Reshaping a minibinder against a (3R)-hydroxymyristoyl-ACP dehydratase

A glutamate stands on a helix of the target, a charged side chain amid a largely hydrophobic site. The target is a (3R)-hydroxymyristoyl-ACP dehydratase from Cytophagales, and the binder is a 72-residue miniprotein. All structures and outcomes here are computed predictions, and none comes from an assay.

Target sequence: MKLVPIHKGEELFRYIPQRPPFVLVDVLYEKGALHVVSGFTINKDNPLLERGLLTEGGLVENIAQTAALFAGVRFADQGLAVPIGYIAGIKDLEIKQLPAAGTSIYTRTTLTHDLVNIQVVEGEVFDEQDQLIARCELRIFIKGDE

Starting binder: EDYRYLIMPLRGLQAVLIVSDEGRVLALLLMDPEKMTARPVKVKVKIREDDIEIIFEDGTSEIVPKSEIPPF

Co-folded model of the target and the binder:
Amino acid sequence: MKLVPIHKGEELFRYIPQRPPFVLVDVLYEKGALHVVSGFTINKDNPLLERGLLTEGGLVENIAQTAALFAGVRFADQGLAVPIGYIAGIKDLEIKQLPAAGTSIYTRTTLTHDLVNIQVVEGEVFDEQDQLIARCELRIFIKGDE
Amino acid sequence: EDYRYLIMPLRGLQAVLIVSDEGRVLALLLMDPEKMTARPVKVKVKIREDDIEIIFEDGTSEIVPKSEIPPF
């Protein structure tokens, strides 16, 4: 897959609340009405590495931050304040492979259900060979007044 | 497998806990919101009716009431 950045680095801060050093998304590659695709390059000094691999917690956090990016894109591109979201649950987490430091991953989040204050989002993480290495379903409570 | 993603105060900082319903810890990330820093911490947890006990590697623990954990 050939991916061309829409936004990168600090340009993402208008969409997400996370800041260095625990920002686990570097790039916005795609944005649509129901999805985004993020990119992340795993630096060797990332605190979420164990034995040169991004941990399961790091992968889940990458998916979580990509879901936040999707919500941010939806609200900020409409000129609305970006709300705070809470992950109410993680369903059907599957981790097939932990990616190595020095490599990049890209993560797609797709809105599958939109229930006013609750969004159901499918997250999928791919390696540089386009292989699916992790997936889950997120249930996200959107709180507009925080 | 299914997990909860919990944000809570812990040790004067903010923590993200990713944990199964049975108490298996996928990750605990201890964050300083003023400095925006984070580090992983190895813990065991006991999930109880009204609180969660976080047990650190040195054997000390902290009990976090569910009222301080917004997804609850």
């Amino acid at each position: 897959m050939k991916l061309v950045p829409i936004h990168k680095g600090e340009e993402l801060f208008r969409y997400i609340p996370q800041r260095p050093p625990f920002v686990l998304v570097d790039v916005l590659y795609e944005k649509g009405a129901l999805h985004v695709v993020s990119g992340f390059t795993i630096n060797k000094d990332n605190p979420l590495l164990e034995r040169g691999l991004l941990t399961e917690g790091g992968l889940v956090e990458n998916i979580a931050q990509t879901a936040a990016l999707f919500a941010g894109v939806r609200f900020a591109d409409q000129g609305l304040a970006v709300p705070i979201g809470y992950i109410a649950g993680i369903k059907d987490l599957e981790i097939k492979q932990l990616p190595a430091a020095g490599t990049s991953i890209y993560t797609r989040t797709t809105l599958t259900h939109d229930l006013v204050n609750i969004q159901v989002v499918e997250g999928e993480v791919f390696d540089e060979q386009d292989q699916l290495i992790a997936r889950c379903e997120l249930r996200i409570f959107i709180k507009g007044d925080e | 497998e299914d997990y909860r993603y919990l944000i809570m105060p812990l040790r004067g900082l903010q923590a993200v806990l990713i944990v199964s319903d049975e108490g298996r810890v996928l990750a605990l990330l201890l964050m300083d919101p003023e400095k925006m820093t984070a580090r992983p911490v190895k813990v065991k947890v006991k999930i109880r009716e009204d609180d969660i006990e976080i047990i650190f590697e040195d054997g000390t623990s902290e009990i976090v009431p569910k009222s301080e954990i917004p997804p609850f």

That glutamate is E61, and it hydrogen-bonds to the binder's Y5. Nearby, the binder's first strand pairs with the target's backbone at I90, while its other strands cover the target's V60, F22, P47 and L48. Each mutant is made from the incumbent, the best binder so far, and compared with it.

The L26->Q mutant is built from the starting binder and is predicted to bind far more weakly. L26, on the binder's third strand, rests against the target's helical E56 and V60. With glutamine, no reliable bound arrangement emerges. A polar amide may be a poor substitute for leucine beside a valine.

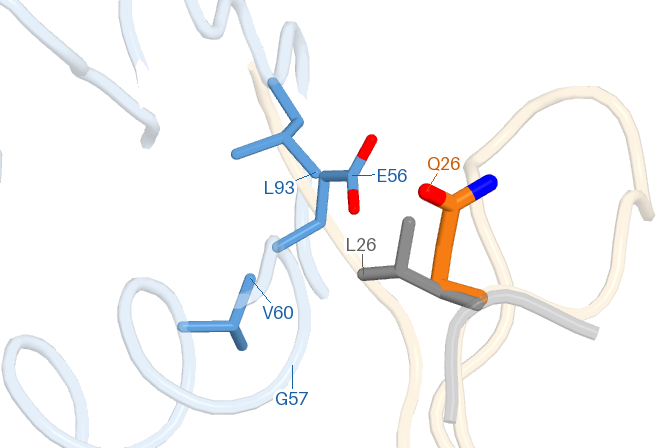
L26->Q, overlaid on the earlier pose near E56, G57 and V60, with the old side chain gray, the new one orange and target residues blue. Throughout, dashed lines are the polar contacts of just the one model drawn; the description keeps to bonds found in a majority of the models.

Following K35->L, the binder is expected to bind much less tightly. K35 lies in a loop and makes no lasting contact with the target, yet the leucine mutant finds no convincing placement. The contacts do not explain this loss.

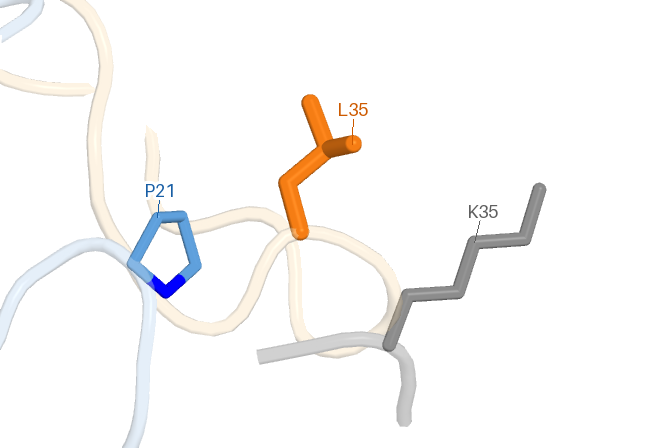
K35->L, overlaid on the earlier pose near the target's P21.

For L29->V, the predicted verdict is favorable. On the third strand, leucine touches the target's L48, whereas valine touches both L48 and F22. The binder's I18 also gains the target's G57, while its Y5 and P40 slip off I90 and L48, respectively. Valine is compact and well suited to strands, and may let the sheet settle closer to these hydrophobic loop residues. This mutant becomes the incumbent.

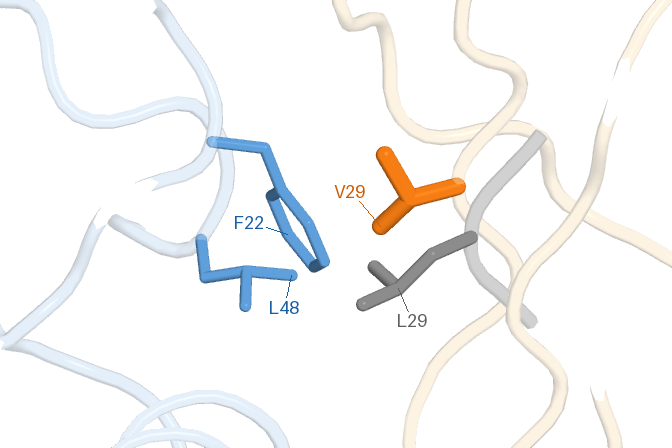
L29->V with the target's F22 and L48.

With A27->S in place, the binder plausibly binds far worse, by prediction. A27, also on the third strand, only grazes the target's L48 and G57, and serine leaves the complex without a trustworthy pose. Its hydroxyl may lack a partner in these nonpolar surroundings.

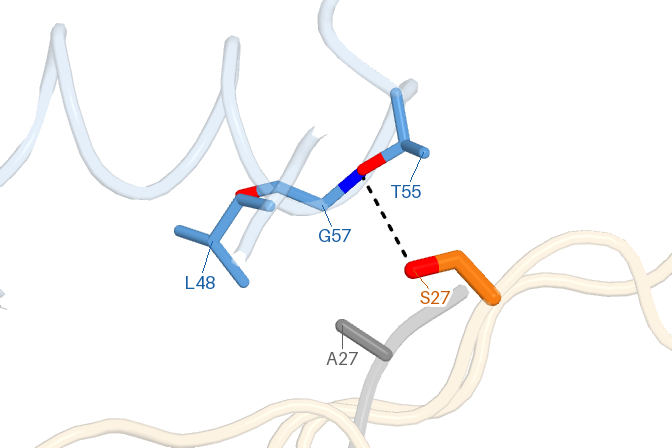
A27->S with the target's L48, T55 and G57.

Should D2->T be adopted, the target is expected to be held much more weakly. D2, in the binder's opening loop, leans on the target's K91 and forms a salt bridge with it, despite the like charge of the target's D92 nearby. Threonine cannot form that bridge, and the mutant's placement is uncertain. The lost charge pair may matter in this background.

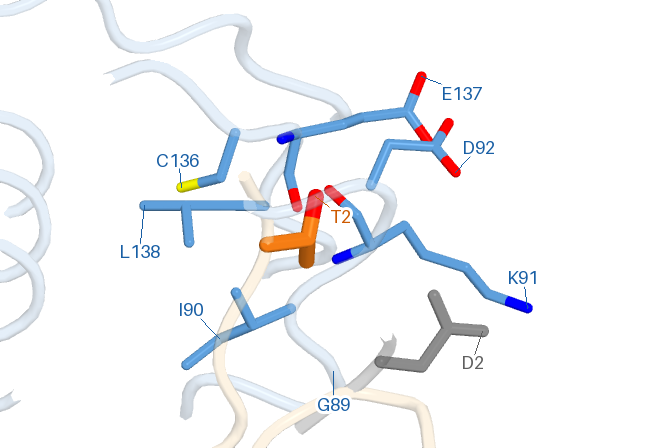
D2->T, overlaid on the earlier pose near the target's I90, K91 and D92.

Bearing I18->N/A38->N/P71->R, the binder is computed to bind far less strongly. On the second strand, I18 sits against the target's G57 and V60, which asparagine only brushes. On the fourth, N38 keeps alanine's contact with the target's F22, adds P47 and hydrogen-bonds to the backbone of P21. In the tail, R71 keeps proline's contact with the target's Y86 and adds F141. Elsewhere, the binder's R24 loses a salt bridge to E56. Poorer hydrophobic cover of the helix may outweigh the gains, though no single change can be blamed.

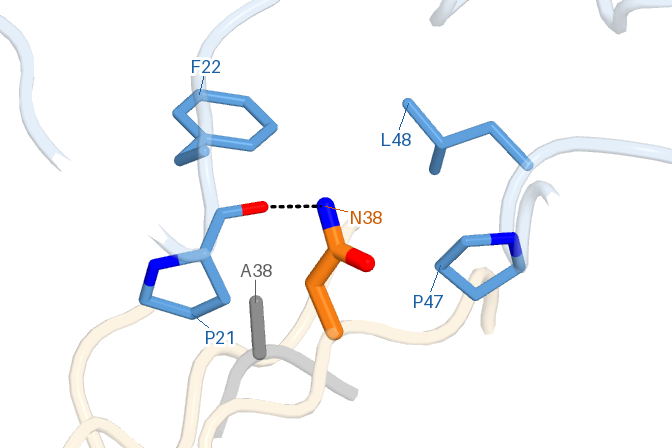
A38->N with the target's P21, F22, P47 and L48.

The Y3->I mutant, built from the incumbent, is predicted to be much the weaker binder. Y3 hydrogen-bonds backbone to backbone with the target's I90 and lays its ring against I90 and L93. Isoleucine yields no dependable pose, which suggests that a hydrophobic, strand-friendly side chain is not enough here.

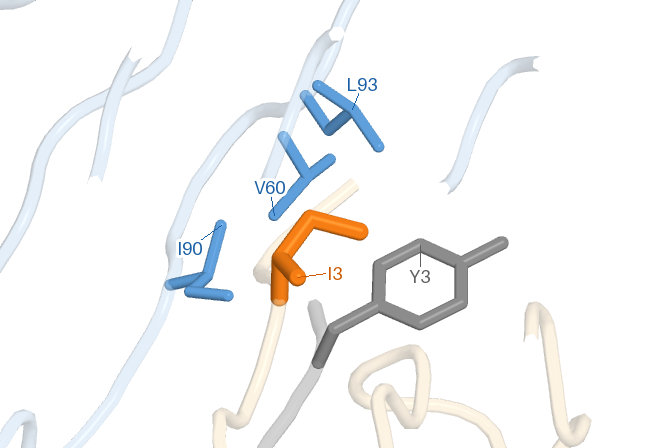
Y3->I, overlaid on the earlier pose near the target's V60, I90 and L93.

After L26->K, modelled binding is far looser. In the incumbent, L26 lies against the target's E56. Lysine could in principle pair with that acid, but no well-defined complex forms. A nearby opposite charge apparently does not make up for losing leucine.

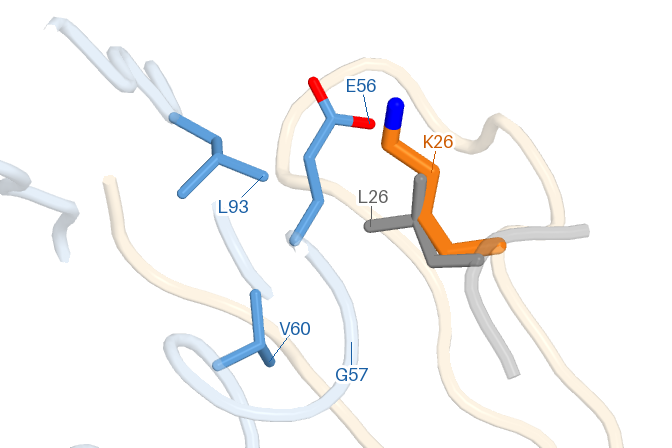
L26->K, overlaid on the earlier pose near the target's E56, G57 and V60.

For P40->A, the computed verdict is favorable. P40, on the fourth strand, presses against the target's P47, whereas alanine only skims P47 and L48. The contacts therefore do not explain the gain. Proline lacks a backbone NH and often distorts strands, so the benefit may lie in the binder's own sheet. The incumbent now carries V29 and A40.

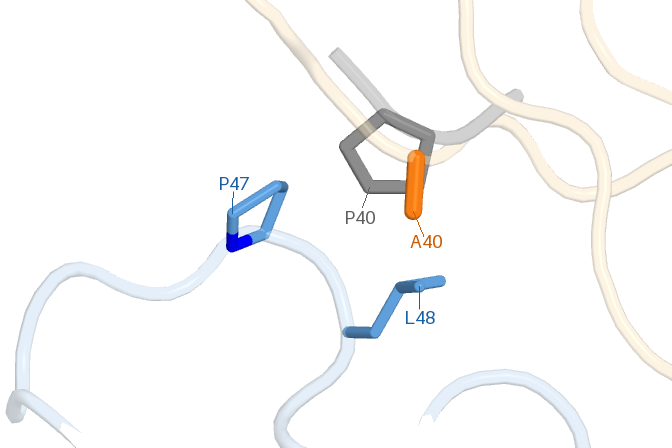
P40->A with the target's P47 and L48.

With I18->M/A27->P/P71->F in place, the prediction is for far worse binding. M18 keeps the target's G57 and V60 and reaches I90. P27 trades alanine's faint contact with L48 and G57 for a faint one with E50. F71 adds the target's A88 and F141 to Y86. Meanwhile, the binder's Y5 stops resting on E61, and its P70 leaves Y86. A proline within the third strand is a reasonable suspect, but it is not tested alone.

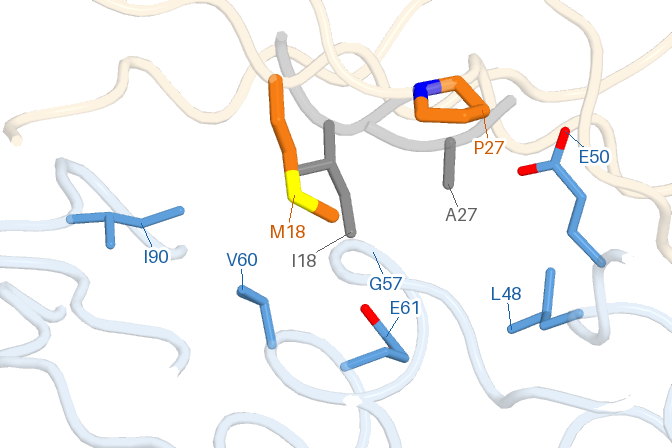
I18->M/A27->P with the target's L48, E50, G57, V60 and I90.

If L26->Y is adopted, the predicted hold on the target is much weaker. Where leucine meets the target's E56, tyrosine gives no credible docked structure. Amide, charged and aromatic replacements all fare poorly, suggesting a need for leucine's size and aliphatic character, whether for the interface or for the fold.

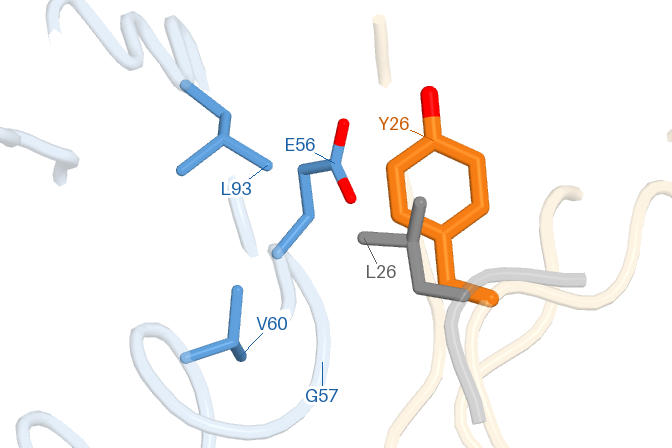
L26->Y with the target's E56, G57 and V60.

Carrying Y5->F, the binder is expected to bind far less strongly. Y5, on the first strand, touches the target's E61, A64 and I87 and hydrogen-bonds to E61. Phenylalanine keeps the packing and adds I90, but has no hydroxyl to make the bond. The likely cost is a carboxylate covered by a ring without a polar partner.

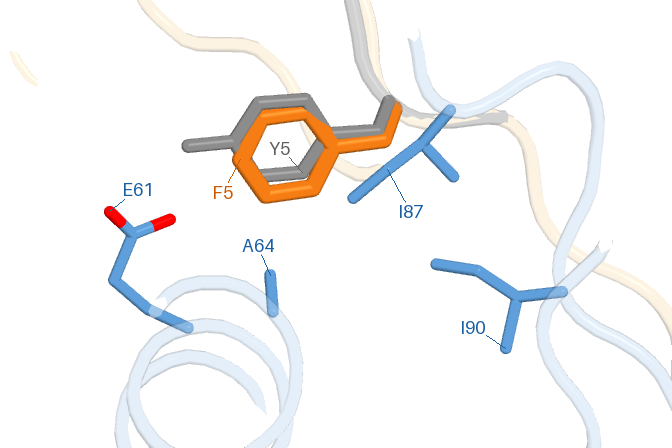
Y5->F with the target's E61, A64, I87 and I90.

Built from the incumbent, the V29->I/R39->N/A40->G mutant is the weaker binder in the prediction. I29 meets the target's F22 and L48, as valine does. On the fourth strand, N39 remains at the fringe of P47, and G40 at the fringe of P47 and L48. Farther away, the binder's I18 loses G57 and its P70 loses Y86. Extra bulk at 29 or a flexible glycine could shift the sheet, but the effects cannot be separated.

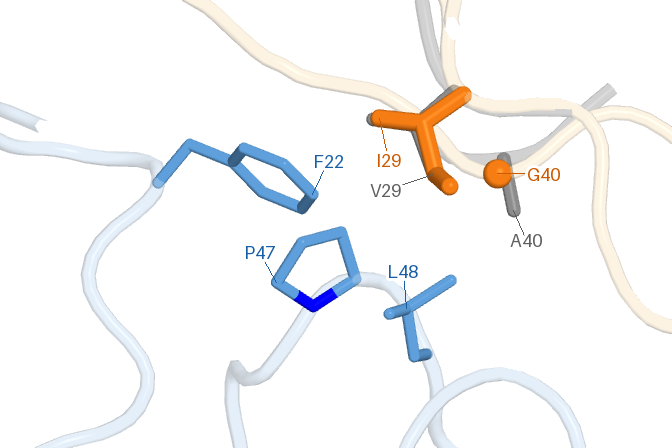
V29->I/A40->G with the target's F22, P47 and L48.

Following Y3->D, the binder is predicted to bind much less tightly. The ring that covers the target's I90 and L93 gives way to a short acid, and no stable placement is found. Aspartate favors neither strands nor hydrophobic neighbors, and either mismatch could contribute.

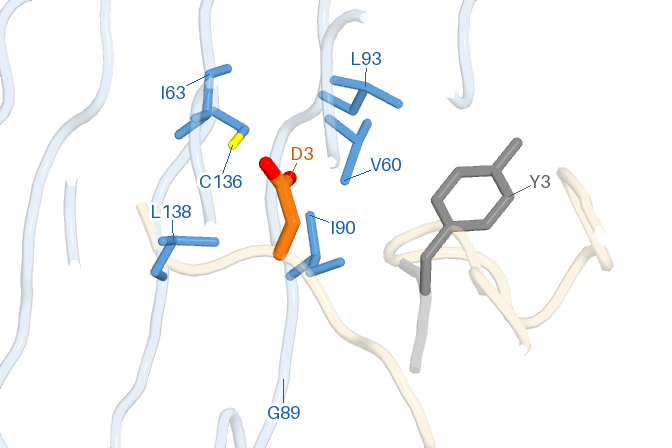
Y3->D, overlaid on the earlier pose near the target's V60, I90 and L93.

For Y3->M, the modelled verdict is strongly unfavorable. Methionine is long and flexible enough that it might cover the target's I90 and L93, yet its pose is also unreliable. Together with isoleucine and aspartate, it points to a need for tyrosine's broad ring, or possibly its hydroxyl.

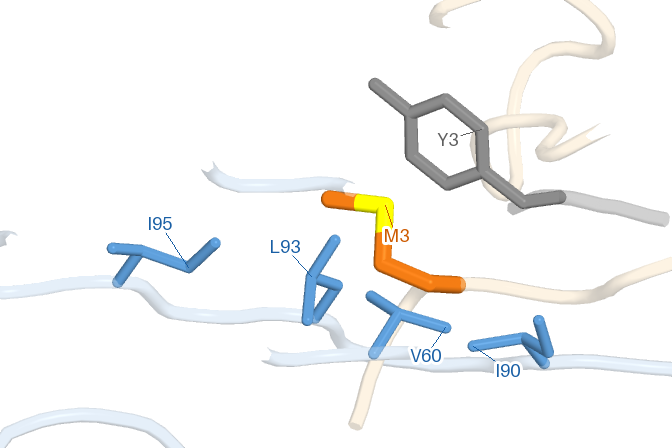
Y3->M, overlaid on the earlier pose near the target's V60, I90 and L93.

With D2->T/Y5->R/P71->F in place, the binder is predicted to bind far better. T2 still touches the target's K91, giving up the salt bridge but also the like-charge approach to D92. R5 replaces the hydrogen bond to E61 with a salt bridge, keeping I87 and leaving A64. F71 extends from the target's Y86 to F141 and K143. The binder's V16 also gains F22, and its I18 shifts from G57 to E61.

Arginine plausibly supplies the polar partner that phenylalanine denies E61, but no change can take the credit alone. D2->T by itself and P71->F in other company both appear in much weaker predicted binders, so context seems to matter. All three changes are kept.

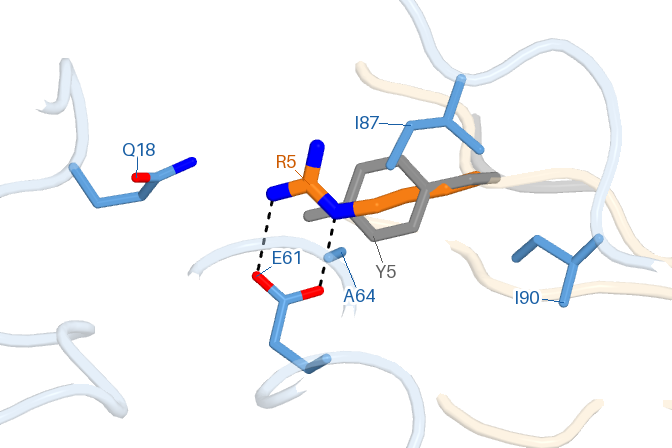
Y5->R with the target's Q18, E61, A64, I87 and I90.

This mutant is the best overall. It carries D2->T/Y5->R/L29->V/P40->A/P71->F, has a confidently modelled interface and is predicted to bind far better than the starting design.

Final binder: ETYRRLIMPLRGLQAVLIVSDEGRVLALVLMDPEKMTARAVKVKVKIREDDIEIIFEDGTSEIVPKSEIPFF

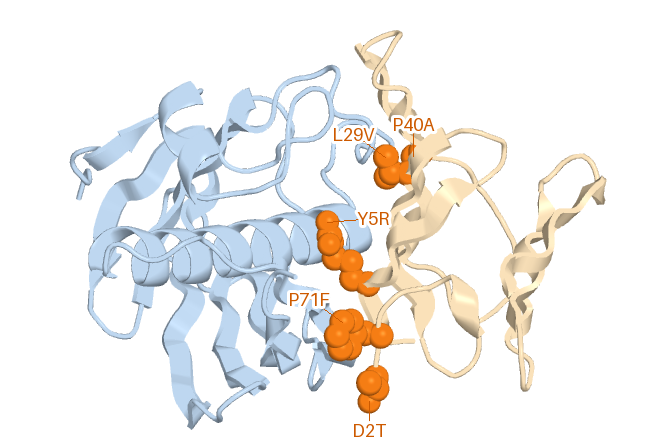
The final complex, with the target pale blue, the binder pale orange and the side chains that differ from the start shown as orange spheres.

Against this target, the predictions favor a first strand paired with the target's I90, with tyrosine at binder position 3 covering I90 and L93. They favor a hydrogen-bond donor at position 5 for the target's E61, with arginine in the best combination. They also favor hydrophobic cover: the binder's I18 over V60, and a compact V29 over F22 and L48, with the binder's V16, M31 and A38 also surrounding F22. Phenylalanine at 71, against the target's Y86, F141 and K143, and threonine at 2 are supported only together with R5.

The predictions also favor alanine over proline at 40, and keeping the binder's L26, A27 and K35, although none is a prominent contact in the final complex. They argue against polar replacements facing the hydrophobic patches, against losing the ring at 3, and against covering E61 without giving it a polar partner.